Q: The target is the endolytic peptidoglycan transglycosylase RlpA from Pseudomonadota: MRFAFALFAALLLSACASQGKVDPQGYRAEGQASWYGARHHGRKTASGERFDQHALTAAHRQLPFGTRVQVTNLRNGKRVAVRINDRGPYSRGRLIDVSKAAAEQLDMLTSGTAQVRIETLRD

The starting nanobody, numbered sequentially along its chain, is: QWQLVESGGGLVQAGGSLRLSCTASGFTFDILGMGWYRQTAGNEREWVAFIYSSGSIDYADSVKGRFTISRDNAKNTVYLQMNSLKPEDTAVYYCAALSLEEARRSWGQGTPVTVSS

A model of the two together, with the target as the first chain:
Amino acid sequence: MRFAFALFAALLLSACASQGKVDPQGYRAEGQASWYGARHHGRKTASGERFDQHALTAAHRQLPFGTRVQVTNLRNGKRVAVRINDRGPYSRGRLIDVSKAAAEQLDMLTSGTAQVRIETLRD
Amino acid sequence: QWQLVESGGGLVQAGGSLRLSCTASGFTFDILGMGWYRQTAGNEREWVAFIYSSGSIDYADSVKGRFTISRDNAKNTVYLQMNSLKPEDTAVYYCAALSLEEARRSWGQGTPVTVSS
């Protein structure tokens, strides 16, 4: 009875601990990126940090806040490192929303979107 | 070691003008953009104006039409022409440089601006 209860509680804790987040170690994904519009500047992000469109930051659904990722625009090969400080995007097919500063470097301001690869950076 | 050196701050009467400059040196990597933030006592730094290496420019709403940011790429220098100054523009003005290699901003020491009524 006691061991079975402890095993059940441990399984529940493990399931709850894994919800909504992924292990950043070696994380790699491909998908559509977009960038934040200027009207978001100064609004509080999910991390509690205020969004600054001139900082190298991004939103991701599951990566822990503070995770650094390299974003590569697959069309032109341009790259930028960003720090995850927000949640989203939640639209189907969207992988990451980047700041204006990051979109400048990726050369994706005019297109509004880009197909990207993201990879966690080792510090 | 990289440095950002600001100059041009001072005391000016309301309605007056100042020109700030900031020179970046000692950087061994590309600067994506440079700009200006300002801070009053007890408050967070507030973005003022930013210019990217692409030539793209943004201004805070509070300074649009009064402030002009420009850049001399050959000198890694950014300028802020501040016209029609108001007492509310009184702050310490900080130069910021956004670098690709570090994925972070570098800051200058700040140059104080005081606008008297």

A: Every structure and binding outcome here comes from prediction, and none from measurement.

Q: What do S99L and A103T do together in the binder's CDR3?

A: Computed binding goes up, and both enter the working design. A103 rests against the target's A81, whereas threonine, with its added methyl and hydroxyl, also reaches target V82 and R83 and hydrogen-bonds to R68. The backbone of binder E101 gains a bond to R68 too. Position 99 only grazes target L56 with either residue, so threonine seems the likelier contributor, though the step doesn't separate them.

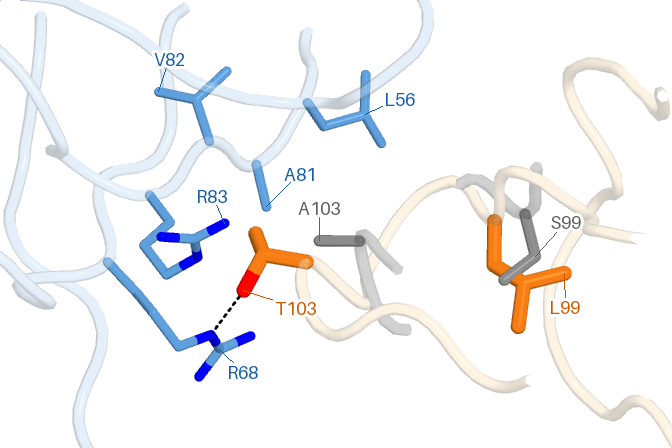
A103T and S99L, with old side chains in gray, new ones in orange, and target L56, R68, A81, V82 and R83 in blue. The close-ups each come from a single predicted structure, whose polar contacts are dashed; the description keeps to bonds found in a majority of the models.

Q: And S56T, in CDR2?

A: Predicted binding is about the same, so S56 stays. Serine and threonine both offer a hydroxyl to the target's helical E104, and the extra methyl finds no new partner.

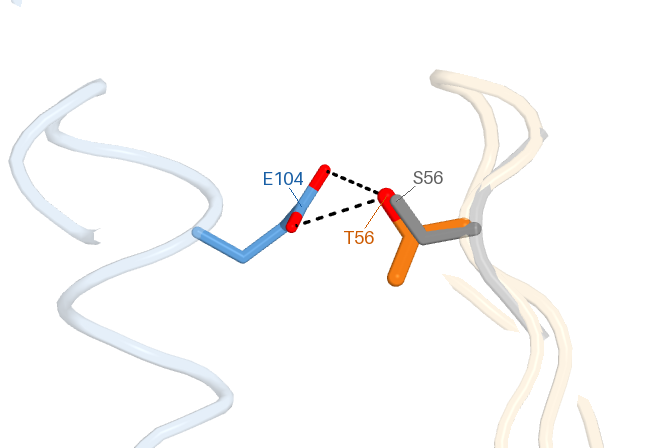
S56T beside target E104.

Q: What about Y52L in CDR2 with T103Q in CDR3?

A: That variant is predicted to bind far more weakly and is dropped. Binder Y52 hydrogen-bonds to target H54 and lies against H54, A101 and E104, a job for which leucine has neither the ring nor the hydroxyl. Glutamine may also be too long for the spot T103 fills along the target's strand. No reliable binding arrangement emerges, so these are inferences from the old contacts.

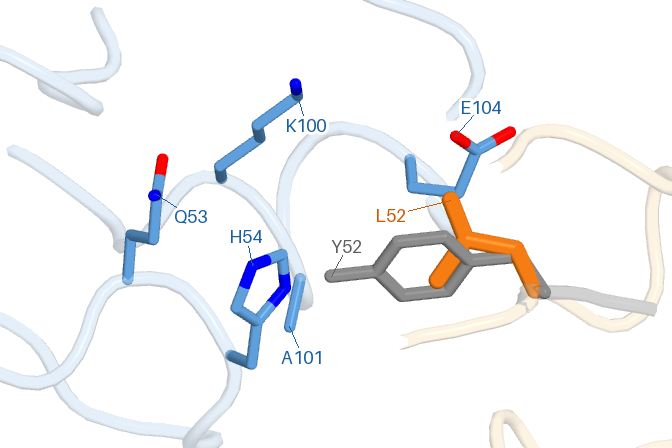
Y52L laid onto the earlier pose, near target H54, A101 and E104.

Q: How does E102Y, in CDR3, fare?

A: It is expected to hurt, and the working design keeps E102. Either side chain merely brushes target L56, so the ring adds little. Meanwhile, neighboring binder T103 loses its hydrogen bond to target R68, which may reflect a small shift in the loop.

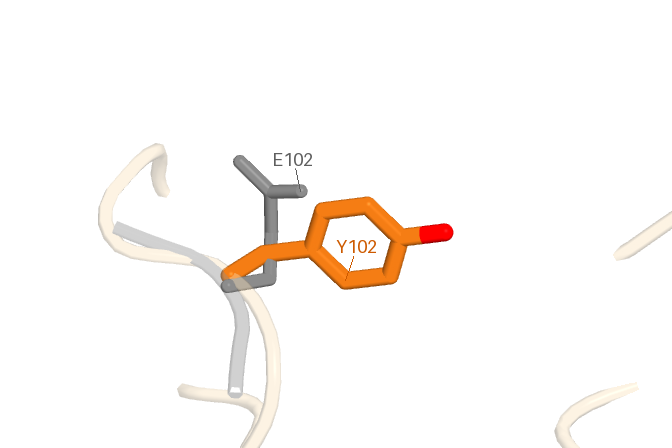
E102Y, with no target residue close enough to be drawn.

Q: What happens next door, with E101G?

A: It is predicted to boost binding and is carried forward. Glutamate makes a salt bridge with target R79 and a backbone hydrogen bond to R68, while glycine only skims target R68 and A81. Those contacts don't explain the gain, although glycine's flexible backbone might let CDR3 settle more comfortably.

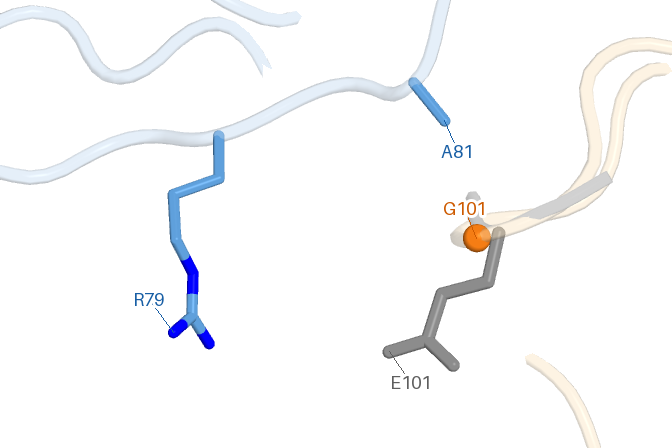
E101G with target R79 and A81.

Q: Suppose Y52G and S54R in CDR2 come with L100G and R105M in CDR3.

A: Computed binding goes down sharply, with no dependable placement on the target, and none is kept. The step removes the Y52 ring, the S54 hydroxyl that bonds to target E104, and the R105 charge that pairs with target D52. Binder L100 has only glancing contact with target R79 and Q105 to lose. The blame can't be divided among them.

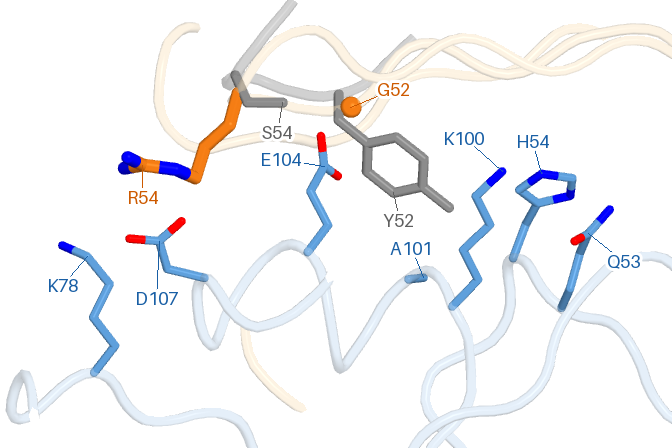
Y52G and S54R among target H54, K100, A101 and E104.

Q: What does L32A do alone, in CDR1?

A: It is far inferior by the score, so leucine stays. L32 leans against Q105 on the target's helix, and with alanine the prediction settles on no convincing complex. A lone methyl probably can't span that gap, which suggests that this modest-looking contact, or the support leucine gives the binder's loops, matters a great deal.

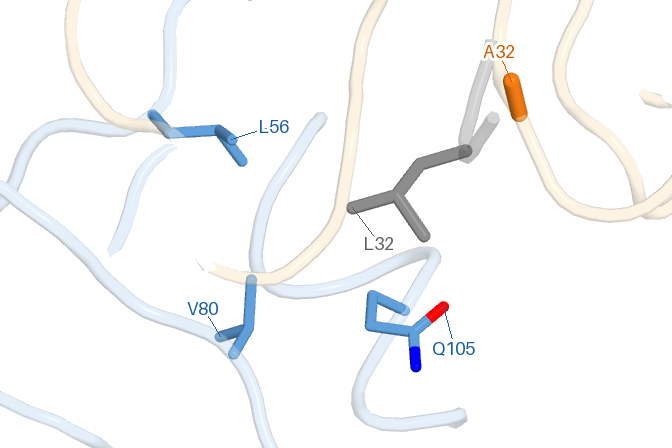
L32A laid onto the earlier pose, with target L56, V80 and Q105.

Q: How about Y52F and D58E in CDR2, plus G101A and R105S in CDR3?

A: Together they are predicted to diminish binding greatly, and the working design is unchanged. Phenylalanine lacks the hydroxyl that Y52 offers target H54. Glutamate lengthens the side chain at 58, where aspartate fits against H54 and pairs with target K100. Alanine restricts the backbone at 101, and serine can't replace the R105 salt bridge to target D52. The complex is too uncertain to show which matters.

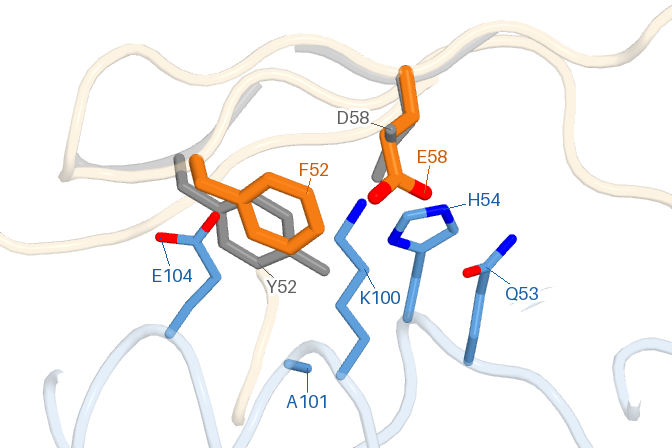
Y52F and D58E laid onto the earlier pose, near target H54, K100 and E104.

Q: And F50P with S56Y, both in CDR2?

A: The pair is expected to hurt badly and is set aside, with no trustworthy pose to inspect. Proline removes the F50 ring that sits against target H54 and may distort the binder's strand. Tyrosine puts a bulky group where S56 bonds to target E104, but this step can't tell whether that contributes.

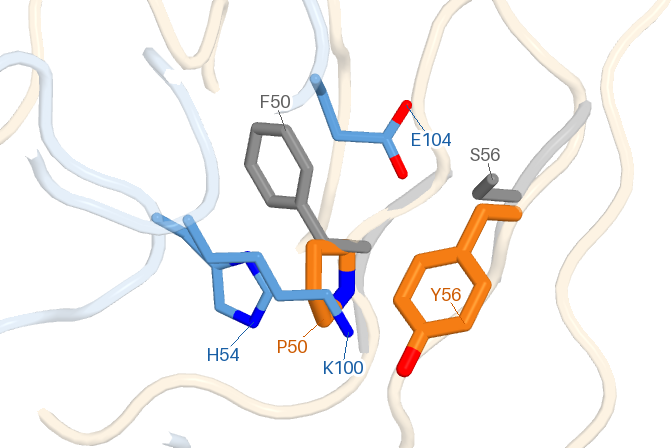
S56Y and F50P laid onto the earlier pose, with target H54, K100 and E104.

Q: What about F50N by itself?

A: Computed binding drops steeply, and F50 remains. Asparagine hydrogen-bonds to the backbone of target H54, but the binder now sits in a different pose. A small polar group apparently can't substitute for a broad nonpolar face against that histidine, a reading that also fits the proline variant.

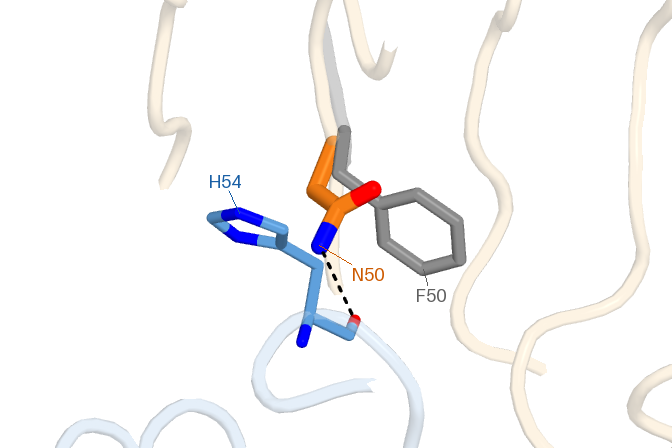
F50N beside target H54, with the old binder laid onto the new pose.

Q: What comes of L32Q in CDR1 with G101P in CDR3?

A: This variant is predicted to bind much more weakly and isn't adopted. Glutamine still meets target Q105, the backbone at 101 bonds to target R68, and binder E44 gains contact with target R50, while binder T103 loses its packing against R68. That hardly accounts for so large a fall. Polarity at 32 or stiffness at 101 could be responsible.

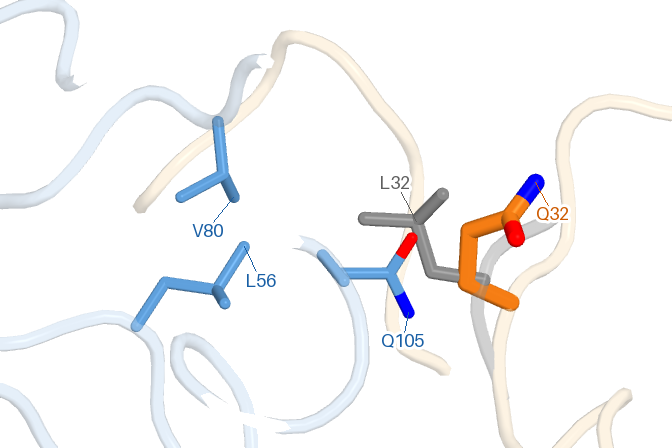
L32Q with target L56, V80 and Q105.

Q: And L32H in CDR1 with D58N in CDR2?

A: They are far inferior by the score, so neither stays. Asparagine keeps roughly the shape of D58 but lacks the charge for its salt bridge with target K100. Histidine puts a polar ring where leucine meets target Q105. Either could do harm, and no credible complex is available to distinguish them.

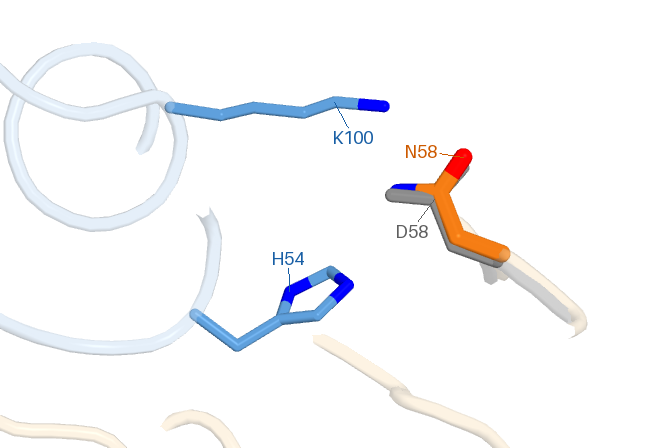
D58N laid onto the earlier pose, near target H54 and K100.

Q: What about D30I in CDR1, S56T in CDR2, and E102Y and R105T in CDR3?

A: The combination is predicted to bind more tightly and becomes the working design. Position 30 has no lasting target contact before or after, T56 keeps the bond to target E104, and Y102 stays at the fringe of target L56 and A81. T105 gives up the salt bridge to target D52 and only brushes A55, and binder W47 loses its hydrogen bond to target H54.

The contacts therefore leave the gain unexplained. In an earlier background, S56T alone is neutral and E102Y alone is unfavorable, so the benefit may lie in D30I, R105T or the changed context.

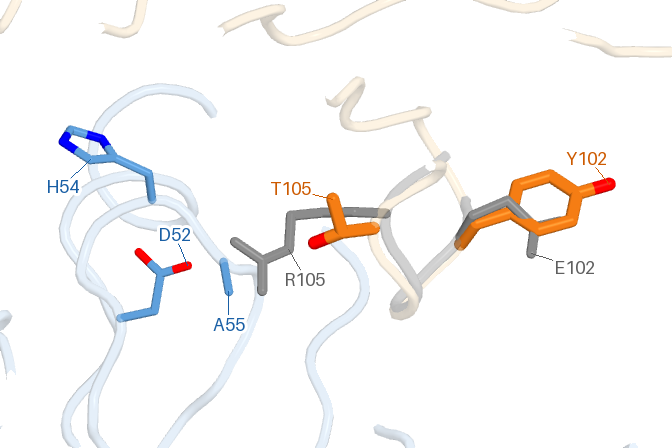
R105T and E102Y with target D52, H54 and A55.

Q: From there, what does T56Y do in CDR2?

A: Computed binding holds about level, and T56 stays. Tyrosine trades the hydrogen bond to target E104 for one to K100, and lies along K100, E104 and L109. Elsewhere, binder E44 meets target R50 and binder D58 bonds to target H54, but binder W47 leaves target H41, and binder R104 approaches the like charge of target R83. Gains and costs plausibly cancel. This tolerance also points toward proline as the problem in the earlier F50P and S56Y pair.

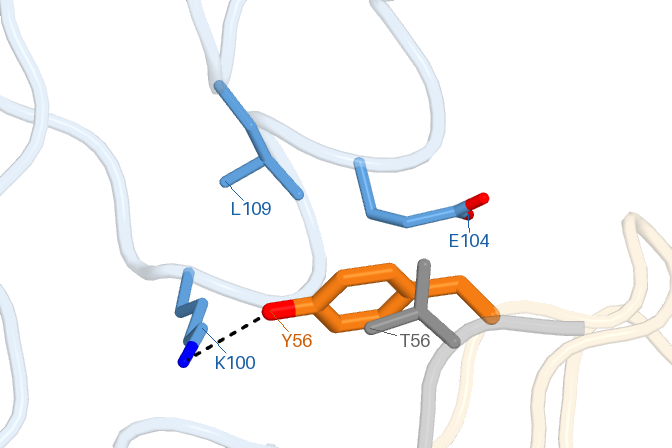
T56Y with target K100, E104 and L109.

Q: How do F50W and D58Y in CDR2 fare with L98G and G101L in CDR3?

A: They are expected to hurt severely, and all are discarded. Larger rings at 50 and 58 could crowd target H54, and tyrosine can't form the salt bridge to target K100. Glycine removes the L98 side chain that covers target L56, while leucine adds bulk where G101 reaches target R68 through its backbone. With the binder's placement unresolved, these remain possibilities.

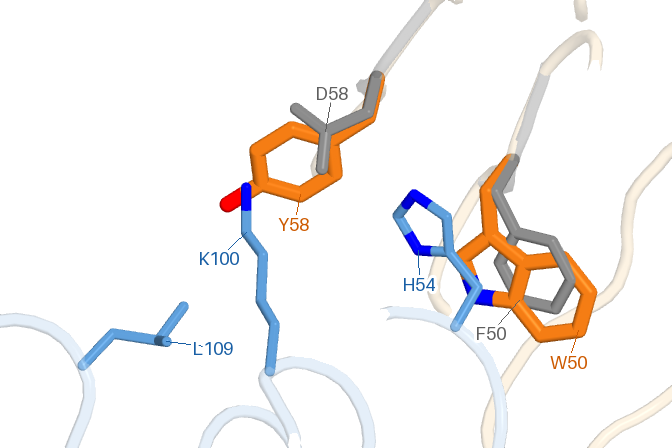
D58Y and F50W laid onto the earlier pose, near target H54, K100 and L109.

Q: And F50W, Y52W and D58G in CDR2, with L99F in CDR3?

A: Predicted binding is far weaker, no clear pose appears, and the working design stands. Binder F50, Y52 and D58 all touch target H54, so this step rebuilds much of its surroundings, removing the tyrosine hydroxyl and the charge facing target K100. Simply staying aromatic may not be enough here, though no mutation is isolated. L99 has only slight contact with target L56 beforehand.

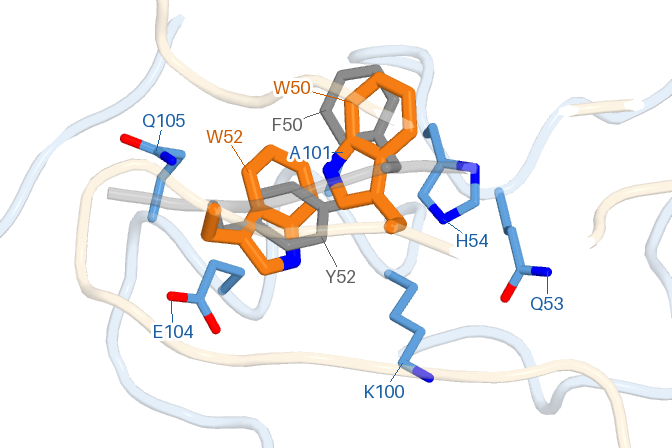
Y52W and F50W among target H54, K100, A101 and E104.

Q: What about G33L in CDR1, S54G and T56R in CDR2, and L100I in CDR3?

A: The set is predicted to diminish binding heavily and is left behind. Both binder hydroxyls at 54 and 56, which bond to target E104, disappear, and arginine may bring positive charge near target K100. G33 has no persistent target contact, but leucine there could crowd the binder's own loops. Isoleucine alters a marginal contact with target R79 and Q105. The modelled complex is too doubtful to confirm any of this.

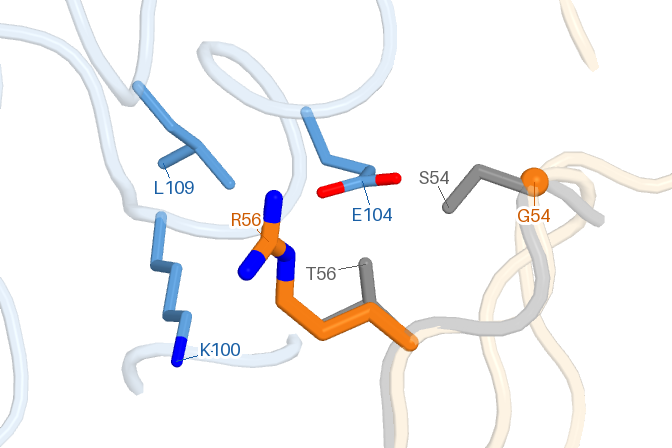
T56R and S54G laid onto the earlier pose, with target K100, E104 and L109.

Q: And L98S with G101K, in CDR3?

A: Computed binding goes down a long way, so neither is kept. Serine still touches target L56 and adds a hydrogen bond to the backbone of target H54, while lysine preserves the backbone bond to target R68. Binder L32 also reaches L56, and binder W47 regains its bond to H54. These contacts don't explain the loss, but serine may bury L56 less well than leucine does, or the loop may need glycine's flexibility.

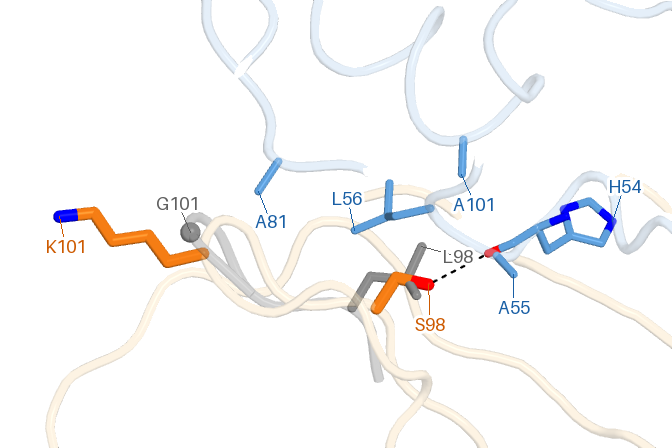
L98S and G101K with target H54, A55, L56 and A81.

Q: Which design ranks highest overall?

A: The one carrying D30I, S56T, S99L, E101G, E102Y, A103T and R105T. It is predicted to bind far more tightly than the start, with a confidently modelled interface: QWQLVESGGGLVQAGGSLRLSCTASGFTFIILGMGWYRQTAGNEREWVAFIYSSGTIDYADSVKGRFTISRDNAKNTVYLQMNSLKPEDTAVYYCAALLLGYTRTSWGQGTPVTVSS

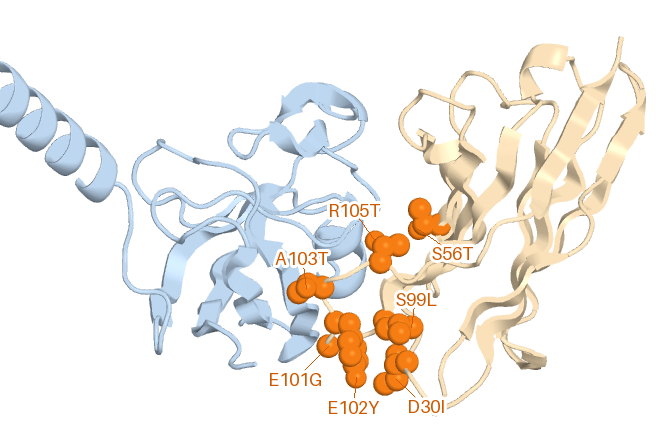
The whole final complex, with the target pale blue, the binder pale orange, and side chains that differ from the start as orange spheres.

Q: So what does this target want from a binder?

A: The predictions favor an aromatic surround for target H54, built from binder W47, F50 and Y52. Along the target's helix, they favor aspartate at 58 facing K100, hydroxyls at 54 and 56 facing E104, and leucine at 32 against Q105. Position 56 is forgiving, accepting serine, threonine or tyrosine. In the framework, binder Y37 bonds to target D52, and binder E44 pairs with target R50.

In CDR3, they favor leucine at 98 over target L56, glycine at 101 near target R68, and threonine at 103 along target A81, V82 and R83. Salt bridges from binder positions 101 and 105 appear dispensable.

The clearest things to avoid are shrinking L32 and replacing F50 with a small polar residue, since each alone sharply lowers predicted binding. Changes to Y52, S54, D58 and L98 also look risky, although that evidence comes only from combined mutations. Above all, the predictions favor keeping well-fitted nonpolar side chains over trading them for extra hydrogen bonds.